User: The target is a GntR family DNA-binding transcriptional regulator from Actinomycetes.

Target sequence: MPEHCEAALLPVASTTRRDGVIAQIKRAIVLGSLQPGEKLTEARLSSELNVSRPTVREALGQLAQEGLLVQEPYRGLRVASLDDAALLDIAETRMALDMQAVSAILADASGHRMELVLQAWRDFDARAFDPDPLVYHEAHLAFHRSIWAASENYLLMRLWPVTEAHITIALLHDQYTRADPARAHAVHAALIEAFETCDLEQIRAAFTVHTIGSARELVALLAARRAAT

Starting nanobody, numbered sequentially: EVQLVESGGGLVQPGGSLRLSCVGSGRTDRIAVMGWYRQAPGQEPEFLARISRGGRIAYADSVKGRFTISRDLAKSTVYLQMDYLKPEDTAVYYCNALLLDEPDFAWGQGTQVTVSS

Backbone model:
Amino acid sequence: MPEHCEAALLPVASTTRRDGVIAQIKRAIVLGSLQPGEKLTEARLSSELNVSRPTVREALGQLAQEGLLVQEPYRGLRVASLDDAALLDIAETRMALDMQAVSAILADASGHRMELVLQAWRDFDARAFDPDPLVYHEAHLAFHRSIWAASENYLLMRLWPVTEAHITIALLHDQYTRADPARAHAVHAALIEAFETCDLEQIRAAFTVHTIGSARELVALLAARRAAT
Amino acid sequence: EVQLVESGGGLVQPGGSLRLSCVGSGRTDRIAVMGWYRQAPGQEPEFLARISRGGRIAYADSVKGRFTISRDLAKSTVYLQMDYLKPEDTAVYYCNALLLDEPDFAWGQGTQVTVSS
């Protein structure tokens, strides 16, 4: 028998099996394979992902805790879906948290935090026109997460997974209503131009357009679609 | 608040070149990005190029290598140099701008570009 280290703990890759299942479910939601309101079962996902049911259960539990999935009595576990009021609430709450991050970034006299924001922009810009909607979605979220990370506010980073889940659901609604990569690129470019002014109120105005304005437009488009049917 | 006026369109032979200009007036100090779109009859507008106040440039894949965006900040003017023009480049070309503090693009009136023998 070769020397056996069964009792020893081995390093795991940067992605655990649970994290891999979470990523695949998020991928399926972004790509439209799983629709808002769609039911999910452990058995189906265990079979499709070739992963044990306890591991799937863990992944689903975390996604439910973050709000991407919802457990409803007698209806099972489902991909979350948002009404108009929820979309606006998410935008307003996110805006407040974004501005907390901005304030902390501007307070850094060294300019290091601002440089992290500018690097986040360069990373996003490199992927902004990628035709793969998953690549774009991940780059978009990474840009906004990097703004919160640049603030060096530990609580914002603990709140990020909940915000990410809500942004993902809002983007699914937007995907069925509008898709305009060139407009999205322009509004993010304008946001970075606002950061470079180092003026809190100009940055607040740009974030208002980017976050609250975008959500109001989405709600109006969704209302118009409902009226047309 | 911002007014945009395009010029430089016209008729050109395949393989030829044109340079479009877009002059901004009004609150041009608030412009964050300026760009060019085109729209052929019966089609959706197509993004071509964009330049930000800070000099960041993006191009659509369909025009990379043939079109060049540039600007003159003192004149609040953006240019689109179009080389190696093809019949499929025939369209109305629009300039637009997005301000730091406004939700909607400002659009120019458009200038016609026609590429034909």
């Amino acid at each position: 028998m070769p020397e056996h280290c069964e009792a020893a703990l081995l390093p795991v890759a940067s992605t655990t099996r649970r994290d891999g299942v979470i990523a695949q479910i998020k991928r399926a939601i972004v790509l439209g394979s799983l629709q808002p309101g769609e039911k999910l079962t452990e058995a189906r996902l265990s079979s499709e992902l070739n992963v044990s049911r306890p591991t799937v259960r863990e992944a689903l539990g975390q996604l439910a805790q973050e709000g991407l999935l919802v457990q409803e009595p007698y209806r099972g576990l489902r991909v979350a879906s948002l009404d108009d009021a929820a979309l606006l609430d998410i935008a307003e709450t996110r805006m407040a948290l974004d501005m907390q991050a901005v304030s902390a970034i501007l307070a850094d006299a060294s300019g290091h935090r601002m440089e992290l924001v500018l690097q986040a922009w360069r990373d996003f810009d490199a992927r902004a026109f990628d035709p793969d909607p998953l690549v774009y979605h991940e780059a978009h979220l990474a840009f906004h997460r990097s703004i919160w990370a640049a603030s060096e506010n530990y609580l914002l980073m603990r709140l990020w997974p909940v915000t990410e889940a809500h942004i993902t659901i809002a983007l699914l609604h937007d995907q069925y209503t509008r898709a305009d990569p060139a407009r999205a690129h322009a509004v993010h470019a304008a946001l970075i131009e606002a950061f470079e002014t180092c003026d809190l109120e100009q940055i607040r105005a740009a974030f208002t357009v980017h976050t609250i304005g975008s959500a109001r437009e989405l709600v109006a488009l969704l209302a118009a679609r409902r009226a047309a049917t | 608040e911002v007014q945009l006026v395009e010029s430089g369109g016209g008729l050109v032979q395949p393989g030829g070149s044109l340079r479009l200009s877009c002059v901004g007036s009004g609150r041009t100090d608030r412009i964050a990005v300026m760009g060019w779109y085109r729209q052929a009859p019966g089609q959706e507008p197509e993004f071509l190029a964009r330049i930000s106040r800070g000099g960041r440039i993006a191009y659509a894949d369909s025009v990379k290598g043939r079109f060049t965006i540039s600007r003159d900040l003192a004149k609040s003017t953006v240019y689109l140099q179009m080389d190696y023009l093809k019949p499929e480049d025939t369209a109305v070309y629009y300039c637009n701008a997005l301000l730091l503090d406004e939700p909607d693009f400002a659009w120019g009136q458009g200038t016609q570009v026609t590429v034909s023998s």

All structures and binding outcomes here are computed predictions, not measurements.

The first candidate is R30G/L100F. In the binder, CDR1's Arg30 hydrogen-bonds to target Gln202, and CDR3's Leu100 rests against target Glu193 and Ala194. What happens?

Advisor: The modelled interface improves, making this the running best. Gly30 has no steady contact, but Phe100 keeps leucine's partners and reaches Gln202. Binder Pro103 gains a backbone hydrogen bond to target Arg183, while binder Ala32 and Leu98 lose some packing. The larger ring may compensate for arginine, though neither swap is isolated.

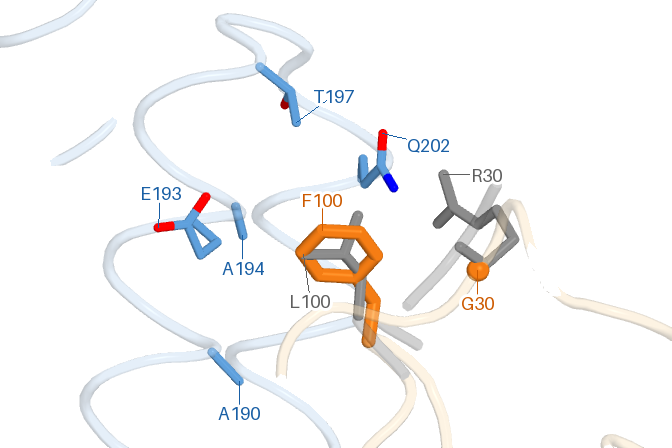
R30G/L100F near target Glu193, Ala194 and Gln202, with old side chains gray, new ones orange and target residues blue. In every panel, a dashed line is a polar contact in that particular model; only those that persist from model to model count as bonds in the text.

User: What about E102L/P103V? Glu102 grazes target Val209, and Pro103 has that bond to Arg183.

Advisor: Predicted affinity falls sharply, and both swaps are dropped. No reliable binding pose emerges, so there are no contacts to explain why.

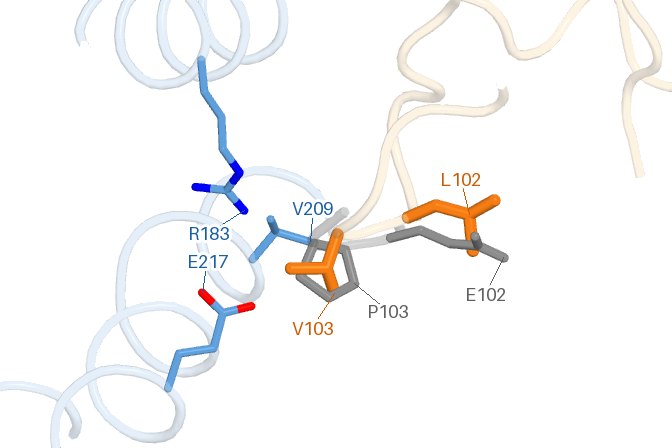
E102L/P103V beside target Arg183, Val209 and Glu217.

User: And V33I/S52R? Val33 lies against target Ala189 and Ala190, and CDR2's Ser52 hydrogen-bonds to target Glu193.

Advisor: This candidate is far less likely to bind, by the model, which cannot place it confidently. Arginine's charge complements glutamate, but both swaps add bulk where space may be limited.

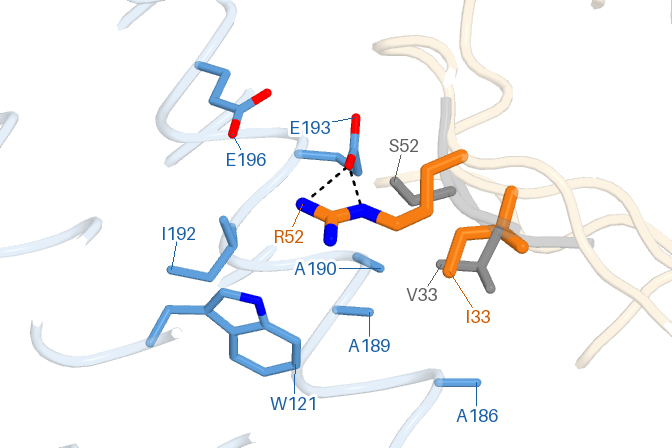
V33I/S52R near target Ala189, Ala190 and Glu193.

User: F100Y adds a hydroxyl to the ring touching target Glu193, Ala194 and Gln202. How does it fare?

Advisor: It is predicted to impair binding, so Phe100 stays. Tyrosine keeps the first two contacts and loses Gln202. Its hydroxyl gains no hydrogen bond to the target, suggesting that a nonpolar side chain suits this spot better.

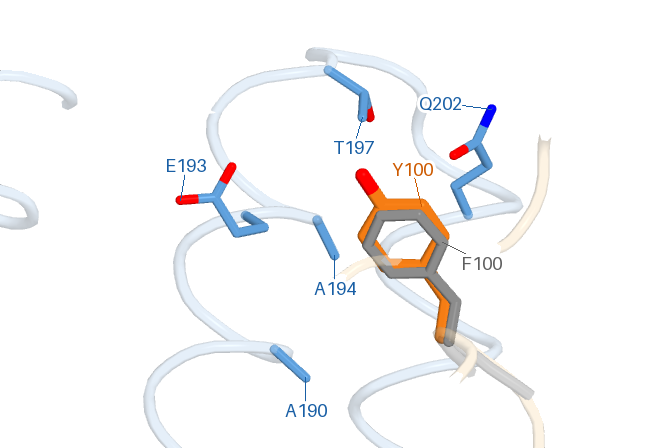
F100Y beside target Glu193, Ala194 and Gln202.

User: What does P103L do, where proline bonds to target Arg183 through its backbone?

Advisor: Predicted affinity rises, and Leu103 joins the running best. It keeps the bond and adds packing against target Val209, Gly213, Ser214 and Glu217. Leucine probably fills the shallow space that the small glycine and serine leave on the helix.

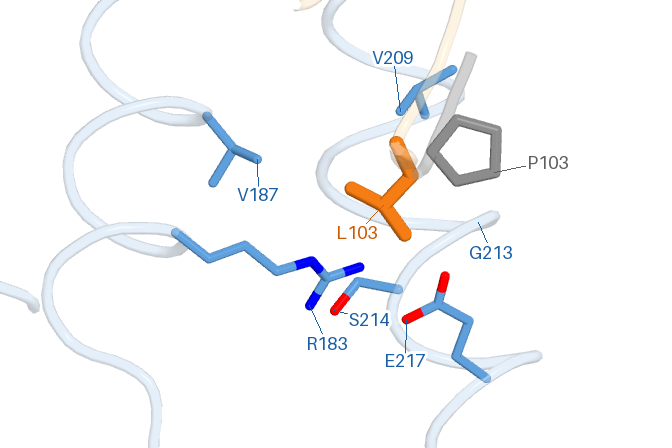
P103L among target Arg183, Val209, Gly213, Ser214 and Glu217.

User: L103F/D104S changes that leucine along with Asp104, which sits near the like-charged target Glu217. What follows?

Advisor: A much weaker binder is expected, with no dependable pose. Removing a repulsion should help in principle, so the rigid ring may fit poorly, but either swap could be responsible.

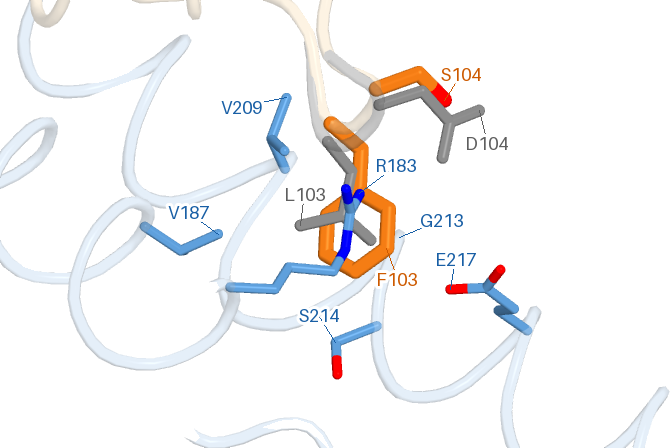
L103F/D104S near target Val209, Gly213 and Glu217.

User: How about V33N/D101T? Val33 now only brushes target Ala186, Ala189 and Ala190, while Asp101 skims target Ala205 and Val209.

Advisor: The modelled interface deteriorates. Asn33 packs against Ala186 and hydrogen-bonds to its backbone, Thr101 stays peripheral, and binder Phe100 loses target Gln202. Placing an amide among alanines may cost more in lost hydration than the bond repays.

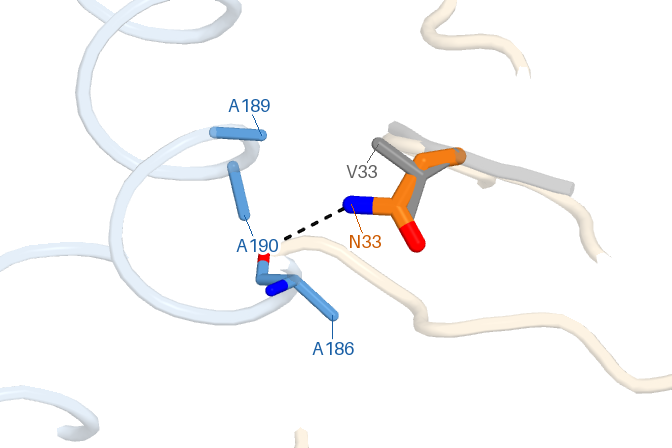
V33N facing target Ala186, Ala189 and Ala190.

User: Next is G54R/A58G in CDR2. Gly54's backbone hydrogen-bonds to target Glu193, and Ala58 lightly touches target His185.

Advisor: The pair is predicted to impair binding severely, leaving no trustworthy pose. Removing one glycine and adding another might alter the loop's preferred shape.

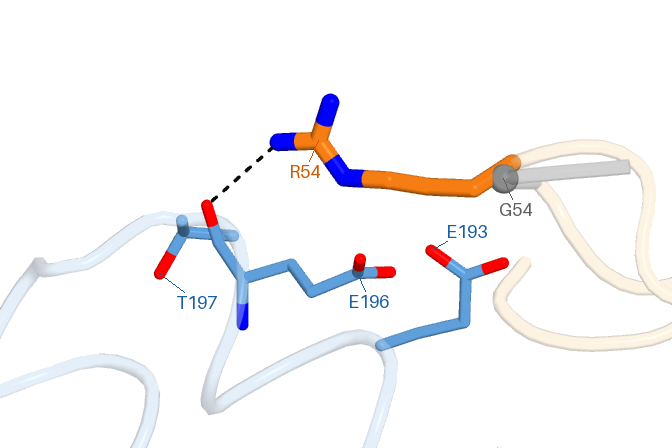
G54R near target Glu193, Glu196 and Thr197.

User: E102R reverses a charge in faint contact with target Val209. Does it matter?

Advisor: Predicted affinity is essentially unchanged, and the running best keeps Glu102. Arginine also just grazes Val209, so charge here seems unimportant.

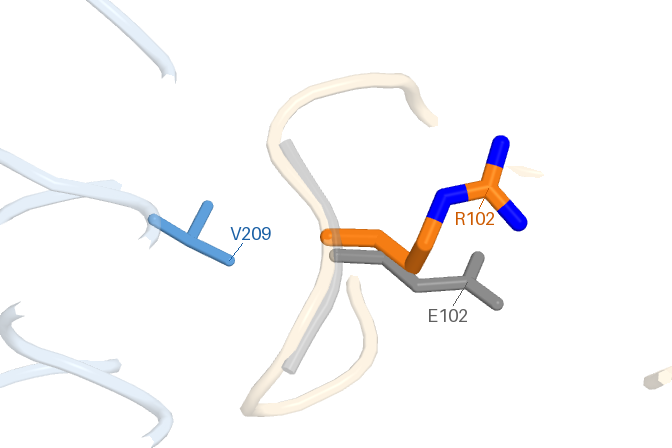
E102R beside target Val209.

User: What of G54L alone, at the glycine bonded to target Glu193?

Advisor: Binding becomes far less likely, by the model, and no convincing pose is found. This single swap suggests that glycine itself matters, perhaps by allowing a backbone turn that other residues strain.

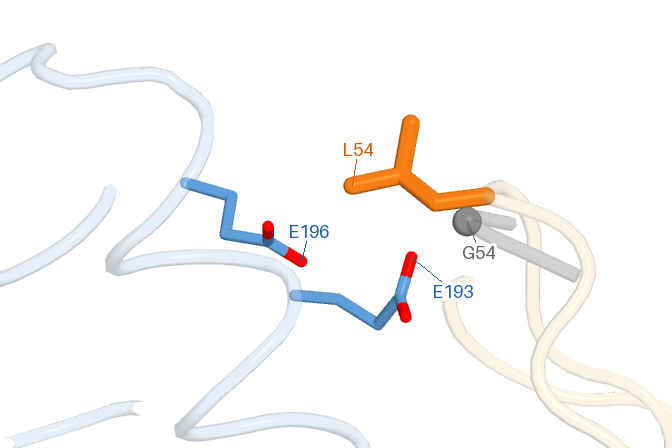
G54L near target Glu193 and Glu196.

User: R50P/G54K changes the same glycine plus Arg50, which hydrogen-bonds to target His185 and packs against it and Ala186. What is predicted?

Advisor: The modelled interface deteriorates greatly. Lys54 keeps the backbone bond and lies against target Glu193 and Glu196, but Pro50 hardly reaches His185. Losing arginine's contacts and putting proline in a strand are plausible causes, though lysine may contribute.

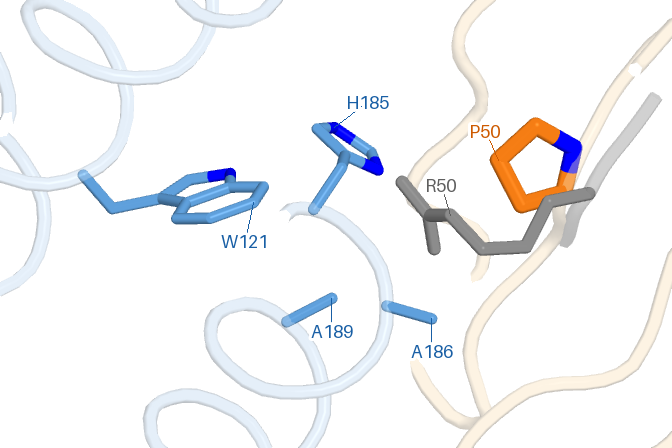
R50P near target Trp121, His185 and Ala186.

User: And R56L/D104N? Arg56 leans on target Trp121 and forms salt bridges with Glu193 and Glu196, while Asp104 remains near target Glu217.

Advisor: Predicted affinity falls steeply. Leu56 keeps Trp121 but loses both salt bridges, Asn104 only brushes target Arg183 and Glu217, and binder Phe100 loses target Gln202. The lost charge pairing probably outweighs any relief from repulsion.

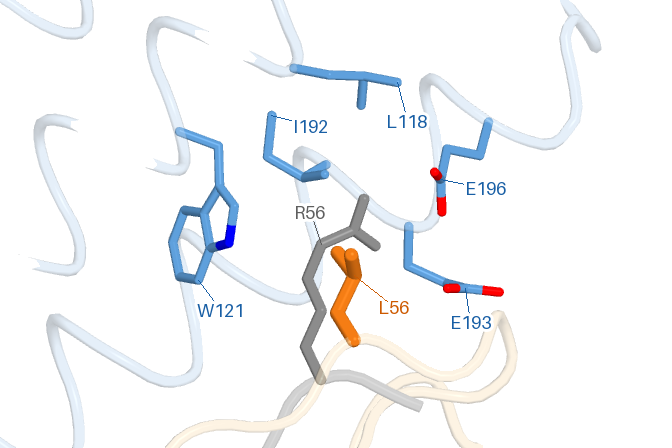
R56L beside target Trp121, Glu193 and Glu196.

User: L98I alters a CDR3 residue nestled against target Ala186 and Val187. How does that go?

Advisor: It is expected to be a far weaker binder, and it cannot be placed reliably. The two side chains are the same size, so branching next to the backbone may spoil the fit.

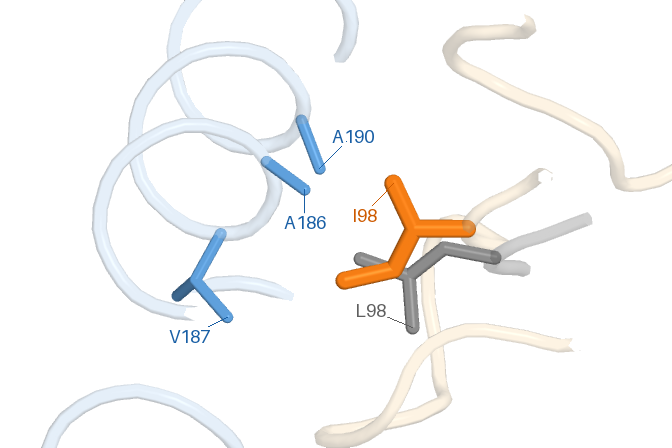
L98I facing target Ala186, Val187 and Ala190.

User: What about L99P/F100M? Leu99 has no steady target contact, and Phe100 touches target Glu193, Ala194 and Gln202.

Advisor: The pair is predicted to improve binding and enters the running best. Met100 keeps Glu193 and Ala194 and trades Gln202 for target Thr197, while binder Ala32 regains contact with Glu193. Pro99 stays off the target. Proline may steady the loop while flexible methionine follows the helix surface, but their contributions cannot be separated.

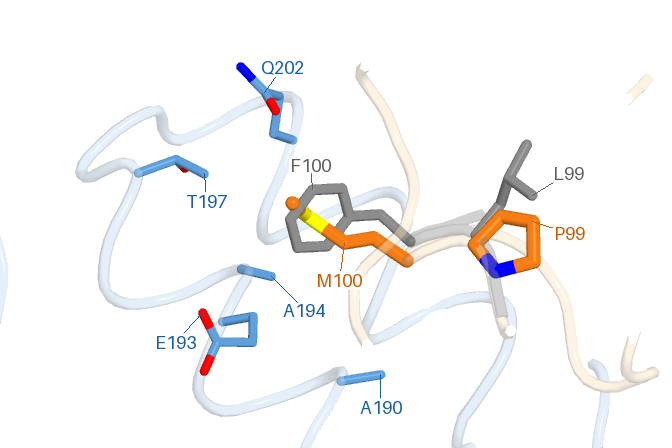
L99P/F100M near target Glu193, Ala194 and Thr197.

User: And D29S/L103P? Asp29 has no lasting target contact, while Leu103 bonds to target Arg183 and covers Val209, Gly213, Ser214 and Glu217.

Advisor: Predicted affinity falls, so neither swap is kept. Ser29 likewise has no lasting contact, and Pro103 retains only Val209. Lost contacts at 103 are the likely cause, in line with the earlier P103L result.

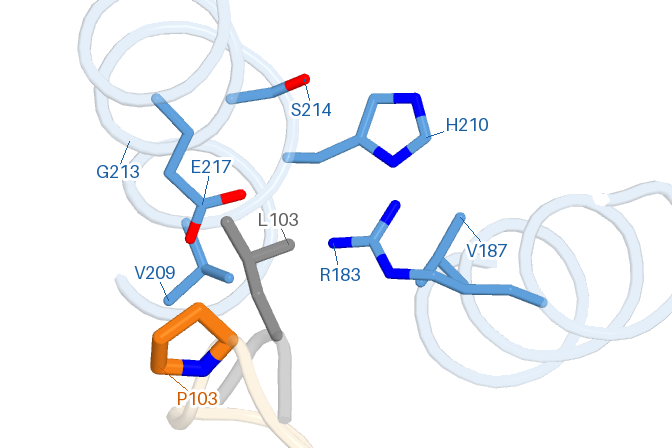
L103P among target Arg183, Val209, Gly213 and Glu217.

User: Which design is best overall?

Advisor: The one carrying R30G/L99P/L100M/P103L. It is expected to be a much stronger binder than the start, and its interface is modelled with confidence.

Final sequence: EVQLVESGGGLVQPGGSLRLSCVGSGRTDGIAVMGWYRQAPGQEPEFLARISRGGRIAYADSVKGRFTISRDLAKSTVYLQMDYLKPEDTAVYYCNALPMDELDFAWGQGTQVTVSS

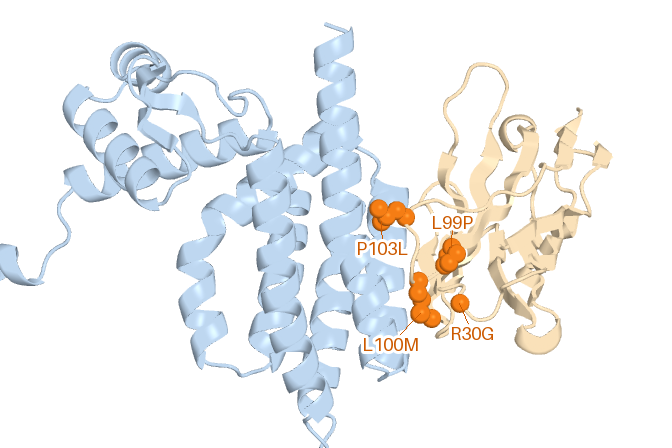
The final complex, with the target pale blue, the binder pale orange and side chains that differ from the start as orange spheres.

User: What does this target want from a binder?

Advisor: The predictions favor a polar CDR2: Arg50 bonding to target His185 and the Ala182 backbone, small Ser52 and Gly54 bonding to target Glu193, and positive Arg56 pairing with target Glu193 and Glu196.

In CDR3 they favor nonpolar side chains against the target's helices: Leu98 on Ala186 and Val187, Met100 (alongside binder Pro99) on Glu193, Ala194 and Thr197, and Leu103 on the patch around Gly213. Binder Phe47 and Phe105 add packing but remain untested, and binder position 102 tolerates either charge.

They argue against leucine at binder position 54, isoleucine at 98, tyrosine at 100 and proline at 103. Paired swaps also caution, less conclusively, against removing Arg50 or Arg56 and against enlarging Val33, Ser52 or Leu103.